# Designing a minibinder against a cysteine methyltransferase

The target was a cysteine methyltransferase from the Microgenomates group, and the sequence used may represent a single domain of the protein.

Target sequence: MDKSGCPRYHSKRNEFFRQVYRVVTQIPRGKVITYGAVAKALGTRNSRLVGWALHGNKNLKVPCHRVVFKDGGLAPHYVFGGEKEQRKRLEKEGIKFIDGKVDLKKYSWQPDQSRS

The design began as a minibinder of 94 residues.

Starting sequence: NHHEKVPRSPEEQRLGRELLRAARDGRATKEQVQRAVLDYYIEVRESDQPPPPEDLQAVTAAISRISAAVDAGEDPTAAADALLATLRAVSDFQ

Predicted starting complex, target first:
Amino acid sequence: MDKSGCPRYHSKRNEFFRQVYRVVTQIPRGKVITYGAVAKALGTRNSRLVGWALHGNKNLKVPCHRVVFKDGGLAPHYVFGGEKEQRKRLEKEGIKFIDGKVDLKKYSWQPDQSRS
Amino acid sequence: NHHEKVPRSPEEQRLGRELLRAARDGRATKEQVQRAVLDYYIEVRESDQPPPPEDLQAVTAAISRISAAVDAGEDPTAAADALLATLRAVSDFQ
């Protein structure tokens, strides 16, 4: 069985990925957002597709290190060096960690659109 | 919304495990494996009822090993096997 859980490539998925990068680029230094909140900002519940977009990102100017899990945890699959590198980048921005997690009450950011 | 969603169904979890087995057997591409692993990991981490911390740590460690093997150009089979075992335990959570 060679079929993946990832559907075949199509143009609507490319546009969704570009929208993910636009939202993520708006996240201020020293703030974070969750995968689910990015999806919600784009009118979907598909956090997995957000994850795919960020995992495929090769542009270091897109601050994908600022996307964290619902519990404040980091991504072992973070594309530029895994969880260790993601933590290092967030620490350089002044984010403090408690038990390896970001305090979302203190550091979370919300897009100015798409709140419902 | 996603905050109130039920956990992934047993059939969906079984299909994800079948993709990981295909990757172990060399029947799936490296990118397919990475995306399948990412897909299940995000679903688990974004769940309203996440698994116990030790199971989540095991999934995280297995994903880190697969990522490291892929980055090094190594065969990720042993790490994929460990992840499959961990995902079986996680799917029995709740």

The site on the target combined helical and loop surfaces. Its helical residues included Tyr35, Gly36, Ser47, Arg48, Gly51, Trp52 and His55, while its loop residues included Phe69, Lys70, Asp71, Leu74, Pro76 and His77. All structures and changes in binding described here were computed, and none was measured at the bench. Each step made one substitution in the running best and compared the variant with it.

## The second helix and the binder's loops

The first step, R45F in the binder's second helix, was disfavored by the calculation. It exchanged a flexible, positively charged side chain for an aromatic ring. Neither the starting design nor the variant could be placed reliably on the target, so no contacts were available to explain the difference. The starting design remained the running best.

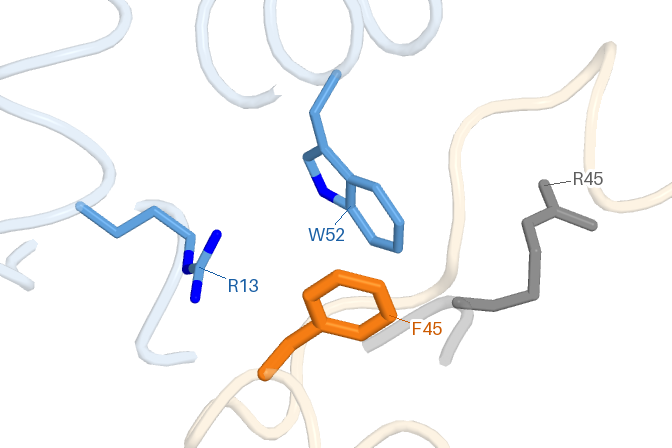
R45F near target Arg13 and Trp52, with the old binder laid onto the new pose, the old side chain in gray, the new one in orange and the target's residues in blue. Throughout, dashed lines are the polar contacts of just the one model drawn; only those that persist from model to model count as bonds in the text.

With G26P, in a binder loop, predicted affinity was far higher. The binder now took up a well-defined position on the target, although Pro26 itself made no consistent contact there. Glycine allows the backbone many conformations and proline very few, so the substitution may have steadied the loop and helped to arrange the helices for binding. Pro26 was carried forward.

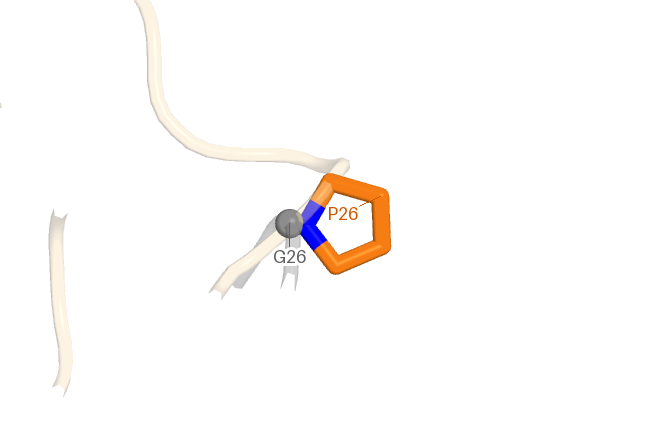
G26P, with the old binder laid onto the new pose and no target residue near enough to be drawn.

K5R, another loop substitution, left predicted affinity essentially unchanged. Neither lysine nor arginine engaged the target in a sustained way, and the positive charge was conserved. Elsewhere, binder Arg35 came close to the like charge of target Arg13, at no evident net cost. Lys5 was retained.

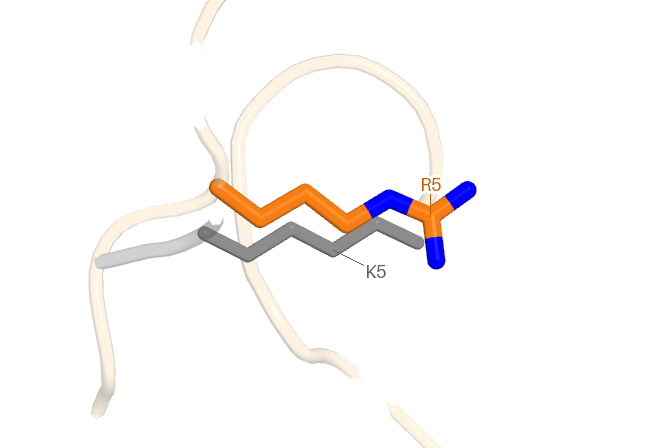
K5R, with no target residue close enough to appear.

## Where the binder's helices met the target

The calculation was indifferent to I42V in the second helix. Binder Ile42 had rested against target Tyr35, Ser47, Arg48 and Phe69, whereas valine, shorter by a carbon, reached only Ser47 and Arg48. Binder Arg35 again approached target Arg13. The lost packing apparently counted for little in this design, and the running best stayed as it was.

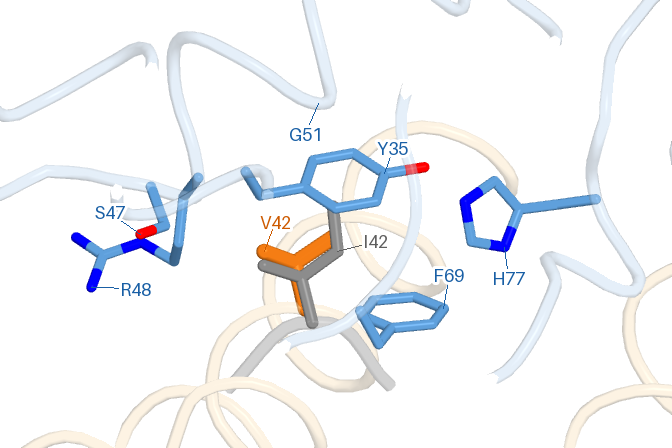
I42V among target Tyr35, Ser47, Arg48, Gly51, Phe69 and His77.

L56F, in the third helix, was predicted to bind worse, though with some doubt. Neither the leucine nor the bulkier phenylalanine held a lasting contact with the target, so the contacts did not explain the result. Leucine was kept.

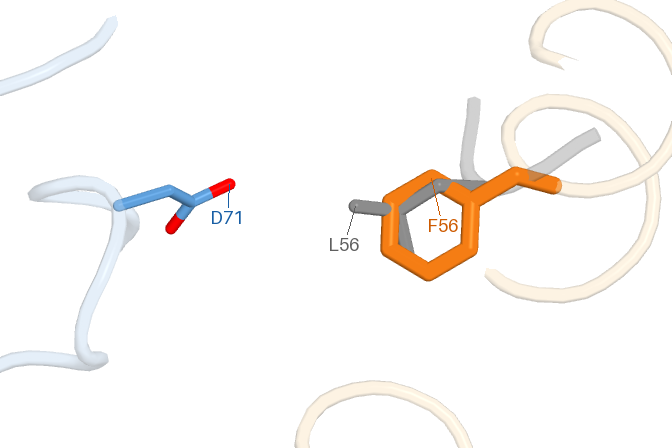
L56F beside target Asp71.

Back in the second helix, I42T was predicted to bind about as well as the running best. Threonine preserved the packing against target Ser47, Arg48 and Phe69 but gave up Tyr35, and binder Arg35 once more lay near target Arg13. Like valine, threonine shares isoleucine's branch at the beta carbon, and a smaller side chain of that shape seemed sufficient at this stage. The substitution was not adopted.

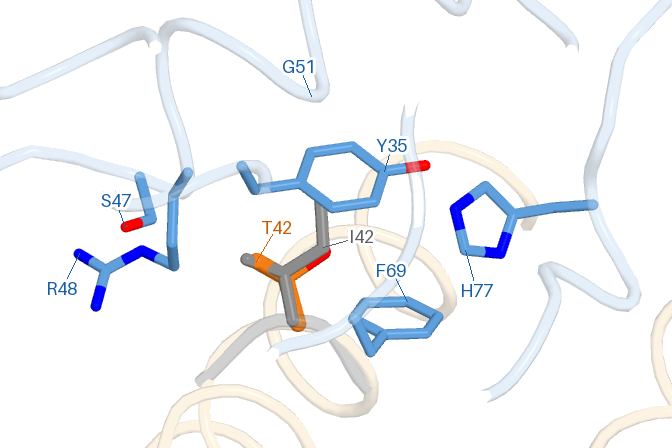
I42T with target Tyr35, Ser47, Arg48, Gly51, Phe69 and His77.

The modelled interface deteriorated sharply with S47E, in the binder loop following the second helix. The backbone of binder Ser47 had formed a hydrogen bond to target Lys70, whereas the variant had no dependable placement on the target at all. Glutamate could in principle make the same backbone bond, so the cause may have been indirect. A longer, charged side chain between binder Glu46 and Asp48 might have disturbed the shape of the loop. Serine stayed.

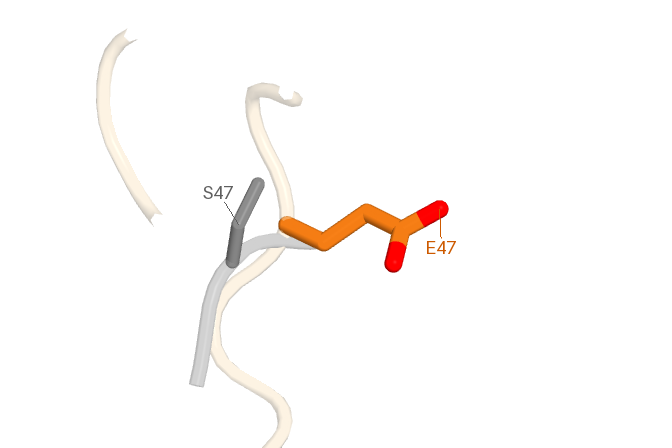
S47E, with the variant laid onto the earlier design's pose and no target residue near enough to be shown.

## The surface around target Trp52 and His55

L38F, in the second helix, was strongly favored by the calculation. Binder Leu38 had lain against target Gly51, Trp52, His55 and His77, and phenylalanine kept those same partners. The gain therefore probably came from the quality of the fit. Glycine, having no side chain, leaves room on the face of a helix, and a flat ring may have filled that room better while meeting the surrounding aromatic residues. Binder Ile42 lost touch with target Tyr35, a contact that earlier steps had already suggested was dispensable. Phe38 joined Pro26 in the running best.

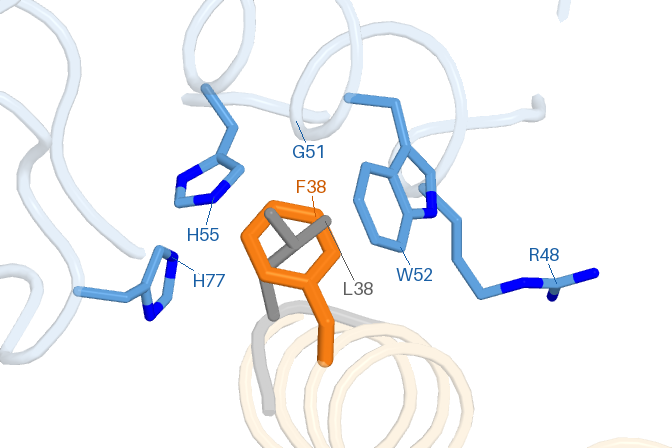
L38F against target Arg48, Gly51, Trp52, His55 and His77.

When F38Y followed, predicted affinity was far lower. Tyrosine differs from phenylalanine only by a hydroxyl group, yet it retained just target His55 and lost Gly51, Trp52 and His77. Binder Ile42 regained target Tyr35, which did not compensate. The polar tip presumably could not be accommodated where the phenyl ring had sat, and so displaced the ring. Phe38 was retained.

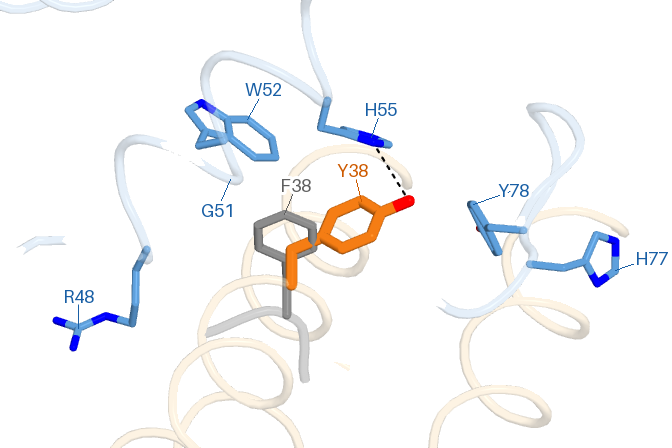
F38Y with target Arg48, Gly51, Trp52, His55, His77 and Tyr78.

## The target loop from Phe69 to His77

The next step, Y41R in the second helix, was predicted to bind better. Binder Tyr41 had touched target Phe69, Pro76 and His77, and arginine kept Phe69 and Pro76 while releasing His77. Its long aliphatic stem can lie against nonpolar groups with the charged end left exposed.

Other contacts formed at the same time. Binder Ile42 now reached target His77, binder Arg45 made a hydrogen bond to the backbone of target Leu74, and binder Leu56 settled against target Asp71. The benefit thus seemed to come from the neighbors, which may have seated more closely once the tyrosine ring was gone. Arg41 was carried forward with Pro26 and Phe38.

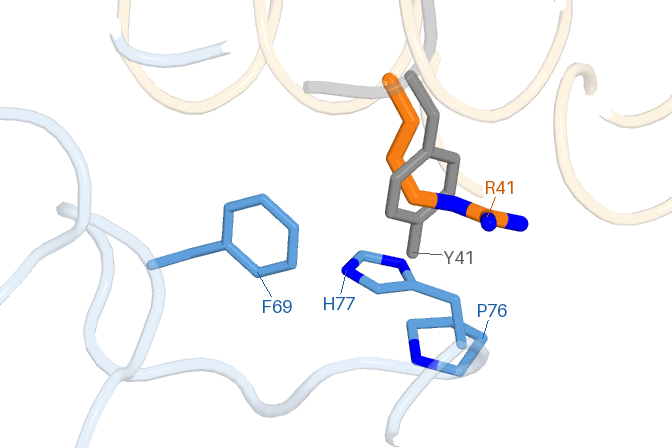
Y41R beside target Phe69, Pro76 and His77.

Predicted affinity was lower with L56K in the third helix. Lysine lay against target Asp71 as leucine had and added a salt bridge to it, while the backbone of binder Glu46 gained a hydrogen bond to target Lys70. These additions did not account for the decline. One possibility is that the ion pair failed to repay the cost of immobilizing a lysine and partly removing it from water. Leu56 remained.

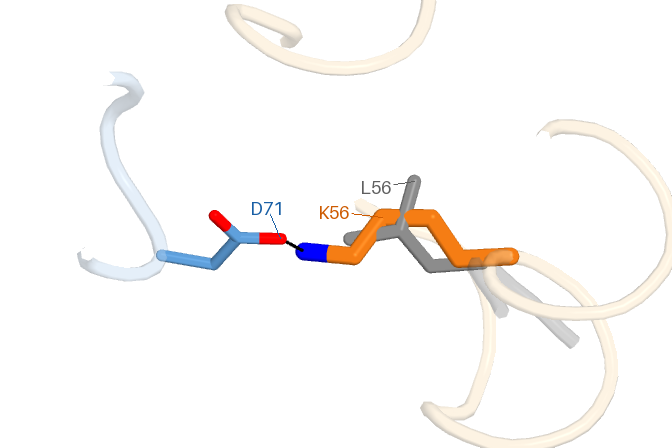
L56K next to target Asp71.

I42T was then tried in the current running best, and the modelled interface deteriorated greatly. Threonine still met target Ser47, Arg48 and Phe69, but it lacked isoleucine's contact with His77, and binder Arg41 came away from target Phe69. The same substitution had been neutral before Phe38 and Arg41 were present, when Ile42 did not yet touch His77. The larger nonpolar side chain had apparently acquired a role as its surroundings changed, which illustrates why tolerance in one design cannot be assumed in its descendants. Isoleucine was kept.

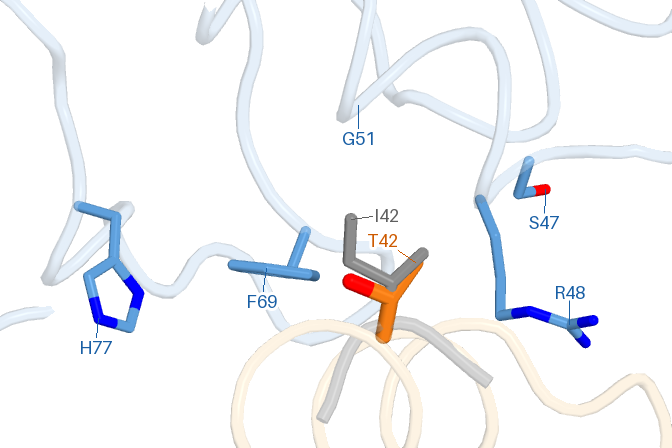
I42T among target Ser47, Arg48, Gly51, Phe69 and His77.

The calculation strongly disfavored R45W in the second helix. Binder Arg45 had leaned on target Phe69, formed a salt bridge with Asp71 and donated a hydrogen bond to the backbone of Leu74. Tryptophan merely rested against Asp71. The binder also shifted on the target, separating binder Phe38 from target Trp52, binder Ile42 from target His77 and binder Glu46 from target Tyr35. Arginine probably anchored the helix through a combination of reach, charge and hydrogen bonding that an aromatic ring could not supply, a reading consistent with the earlier result for R45F. The running best was unchanged.

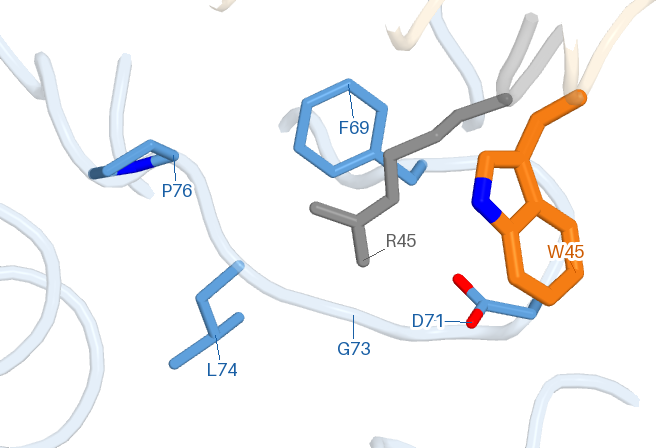
R45W with target Phe69, Asp71, Gly73, Leu74 and Pro76.

L56H made no appreciable difference to predicted affinity. Histidine maintained leucine's packing against target Asp71 and added a hydrogen bond to it. As with lysine, a new polar interaction with this aspartate brought no net gain, perhaps because water already served it well as a partner. Leu56 again stayed in place.

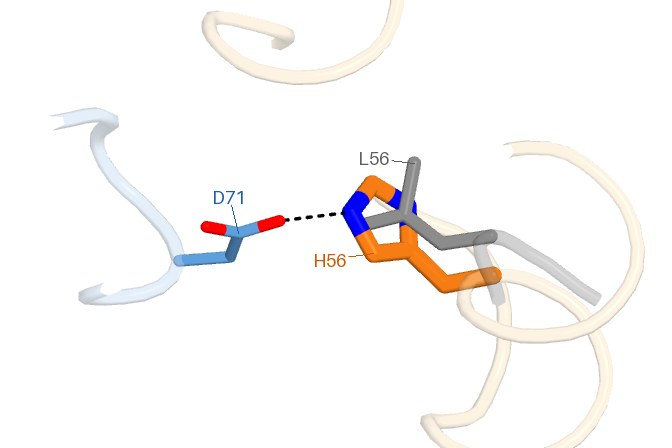
L56H alongside target Asp71.

With R41Q, the binder was predicted to bind worse. The shorter, neutral glutamine held on to target Pro76 but lost Phe69. Target His77 also changed partners, gaining binder Val37 and losing binder Ile42. Of tyrosine, arginine and glutamine at position 41, only arginine was accompanied by the contact between Ile42 and His77, which may be part of why it was preferred. Arg41 was retained.

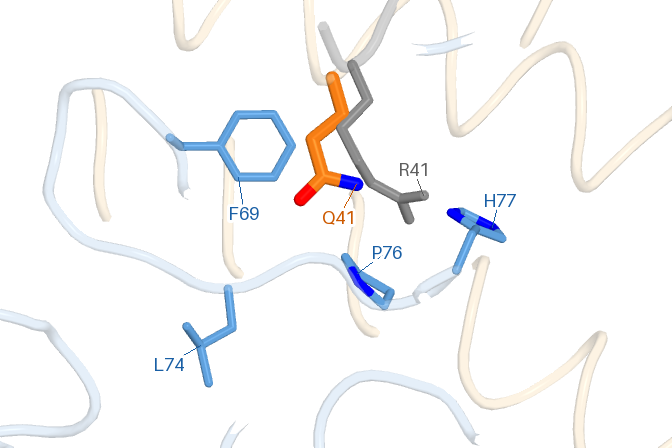
R41Q near target Phe69, Leu74, Pro76 and His77.

## The target helix bearing Arg48 and Gly51

D39T, in the second helix, lowered predicted affinity. Binder Asp39 had lain against target Arg48 and formed a hydrogen bond with target Trp52. Threonine kept the packing but lost the bond. A carboxylate is a good acceptor for the indole NH of tryptophan, and its negative charge suits a neighboring arginine, so either loss could have contributed. Aspartate was kept.

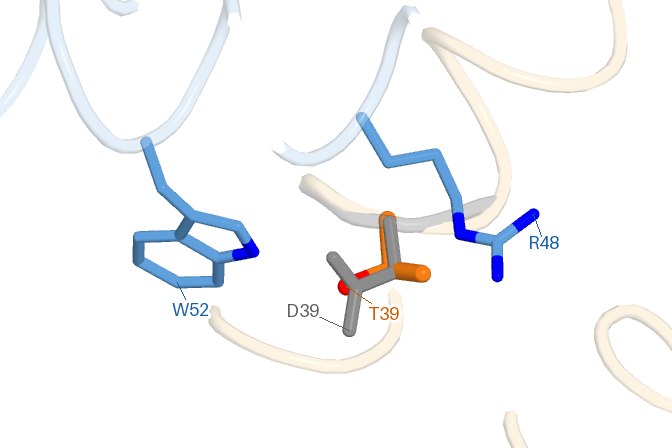
D39T beside target Arg48 and Trp52.

F38Q was predicted to bind far worse. Glutamine still touched target Trp52, His55 and His77, and it replaced the ring's packing against Gly51 with a hydrogen bond to that residue's backbone. Farther away, binder Leu56 parted from target Asp71. Together with the results for leucine and tyrosine, this suggested that the patch rewarded a broad, wholly nonpolar ring, for which a hydrogen bond was no substitute. Phe38 remained.

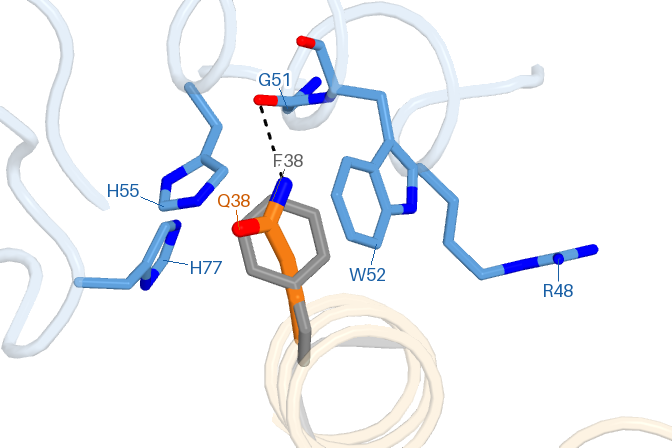
F38Q among target Arg48, Gly51, Trp52, His55 and His77.

## The interface as a whole

The best design overall carried G26P, L38F and Y41R. It was predicted to bind far better than the starting design, and its interface was modelled with confidence.

Final sequence: NHHEKVPRSPEEQRLGRELLRAARDPRATKEQVQRAVFDYRIEVRESDQPPPPEDLQAVTAAISRISAAVDAGEDPTAAADALLATLRAVSDFQ

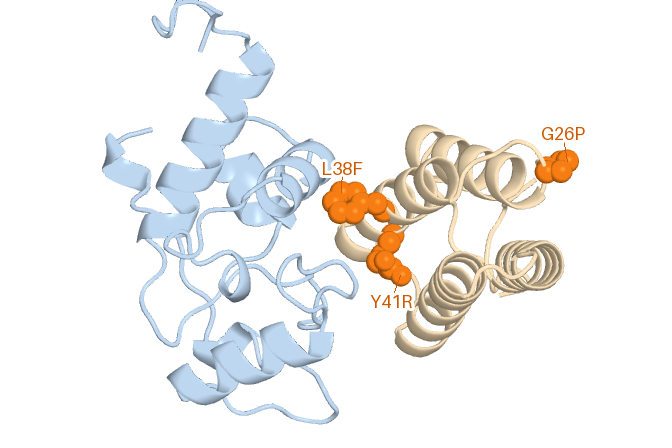
The whole final complex, with the target in pale blue, the binder in pale orange and the side chains that differ from the start as orange spheres.

The predictions favored a binder whose second helix spanned the target's helical surface and the adjoining loop. At binder position 38 they preferred phenylalanine, set against target Gly51, Trp52, His55 and His77. At position 42 they came to prefer isoleucine, which reached from target Ser47 and Arg48 to Phe69 and His77. Arginine suited position 41, along target Phe69 and Pro76, and also position 45, where it engaged target Asp71 and the backbone of Leu74. Aspartate at position 39 supplied a hydrogen bond to target Trp52. Away from the contact surface, proline was much preferred to glycine at position 26.

Acidic binder residues completed the modelled interface. Glu11 and Glu43 paired with target Arg48, Asp48 paired with target Lys70, and Glu46 formed hydrogen bonds to the backbone of target Gly36 and Lys70. None of these positions was varied, so their individual contributions remained untested.

The calculations argued against a polar group at binder position 38, an aromatic residue at 45, glutamate in place of serine at 47, glutamine at 41, and threonine at 39 or, once Phe38 and Arg41 were present, at 42. At position 56, leucine and histidine served about equally, whereas lysine and probably phenylalanine were disfavored. On this target, the predictions favored close nonpolar packing and the preservation of existing polar anchors over trading a nonpolar side chain for a new hydrogen bond or salt bridge.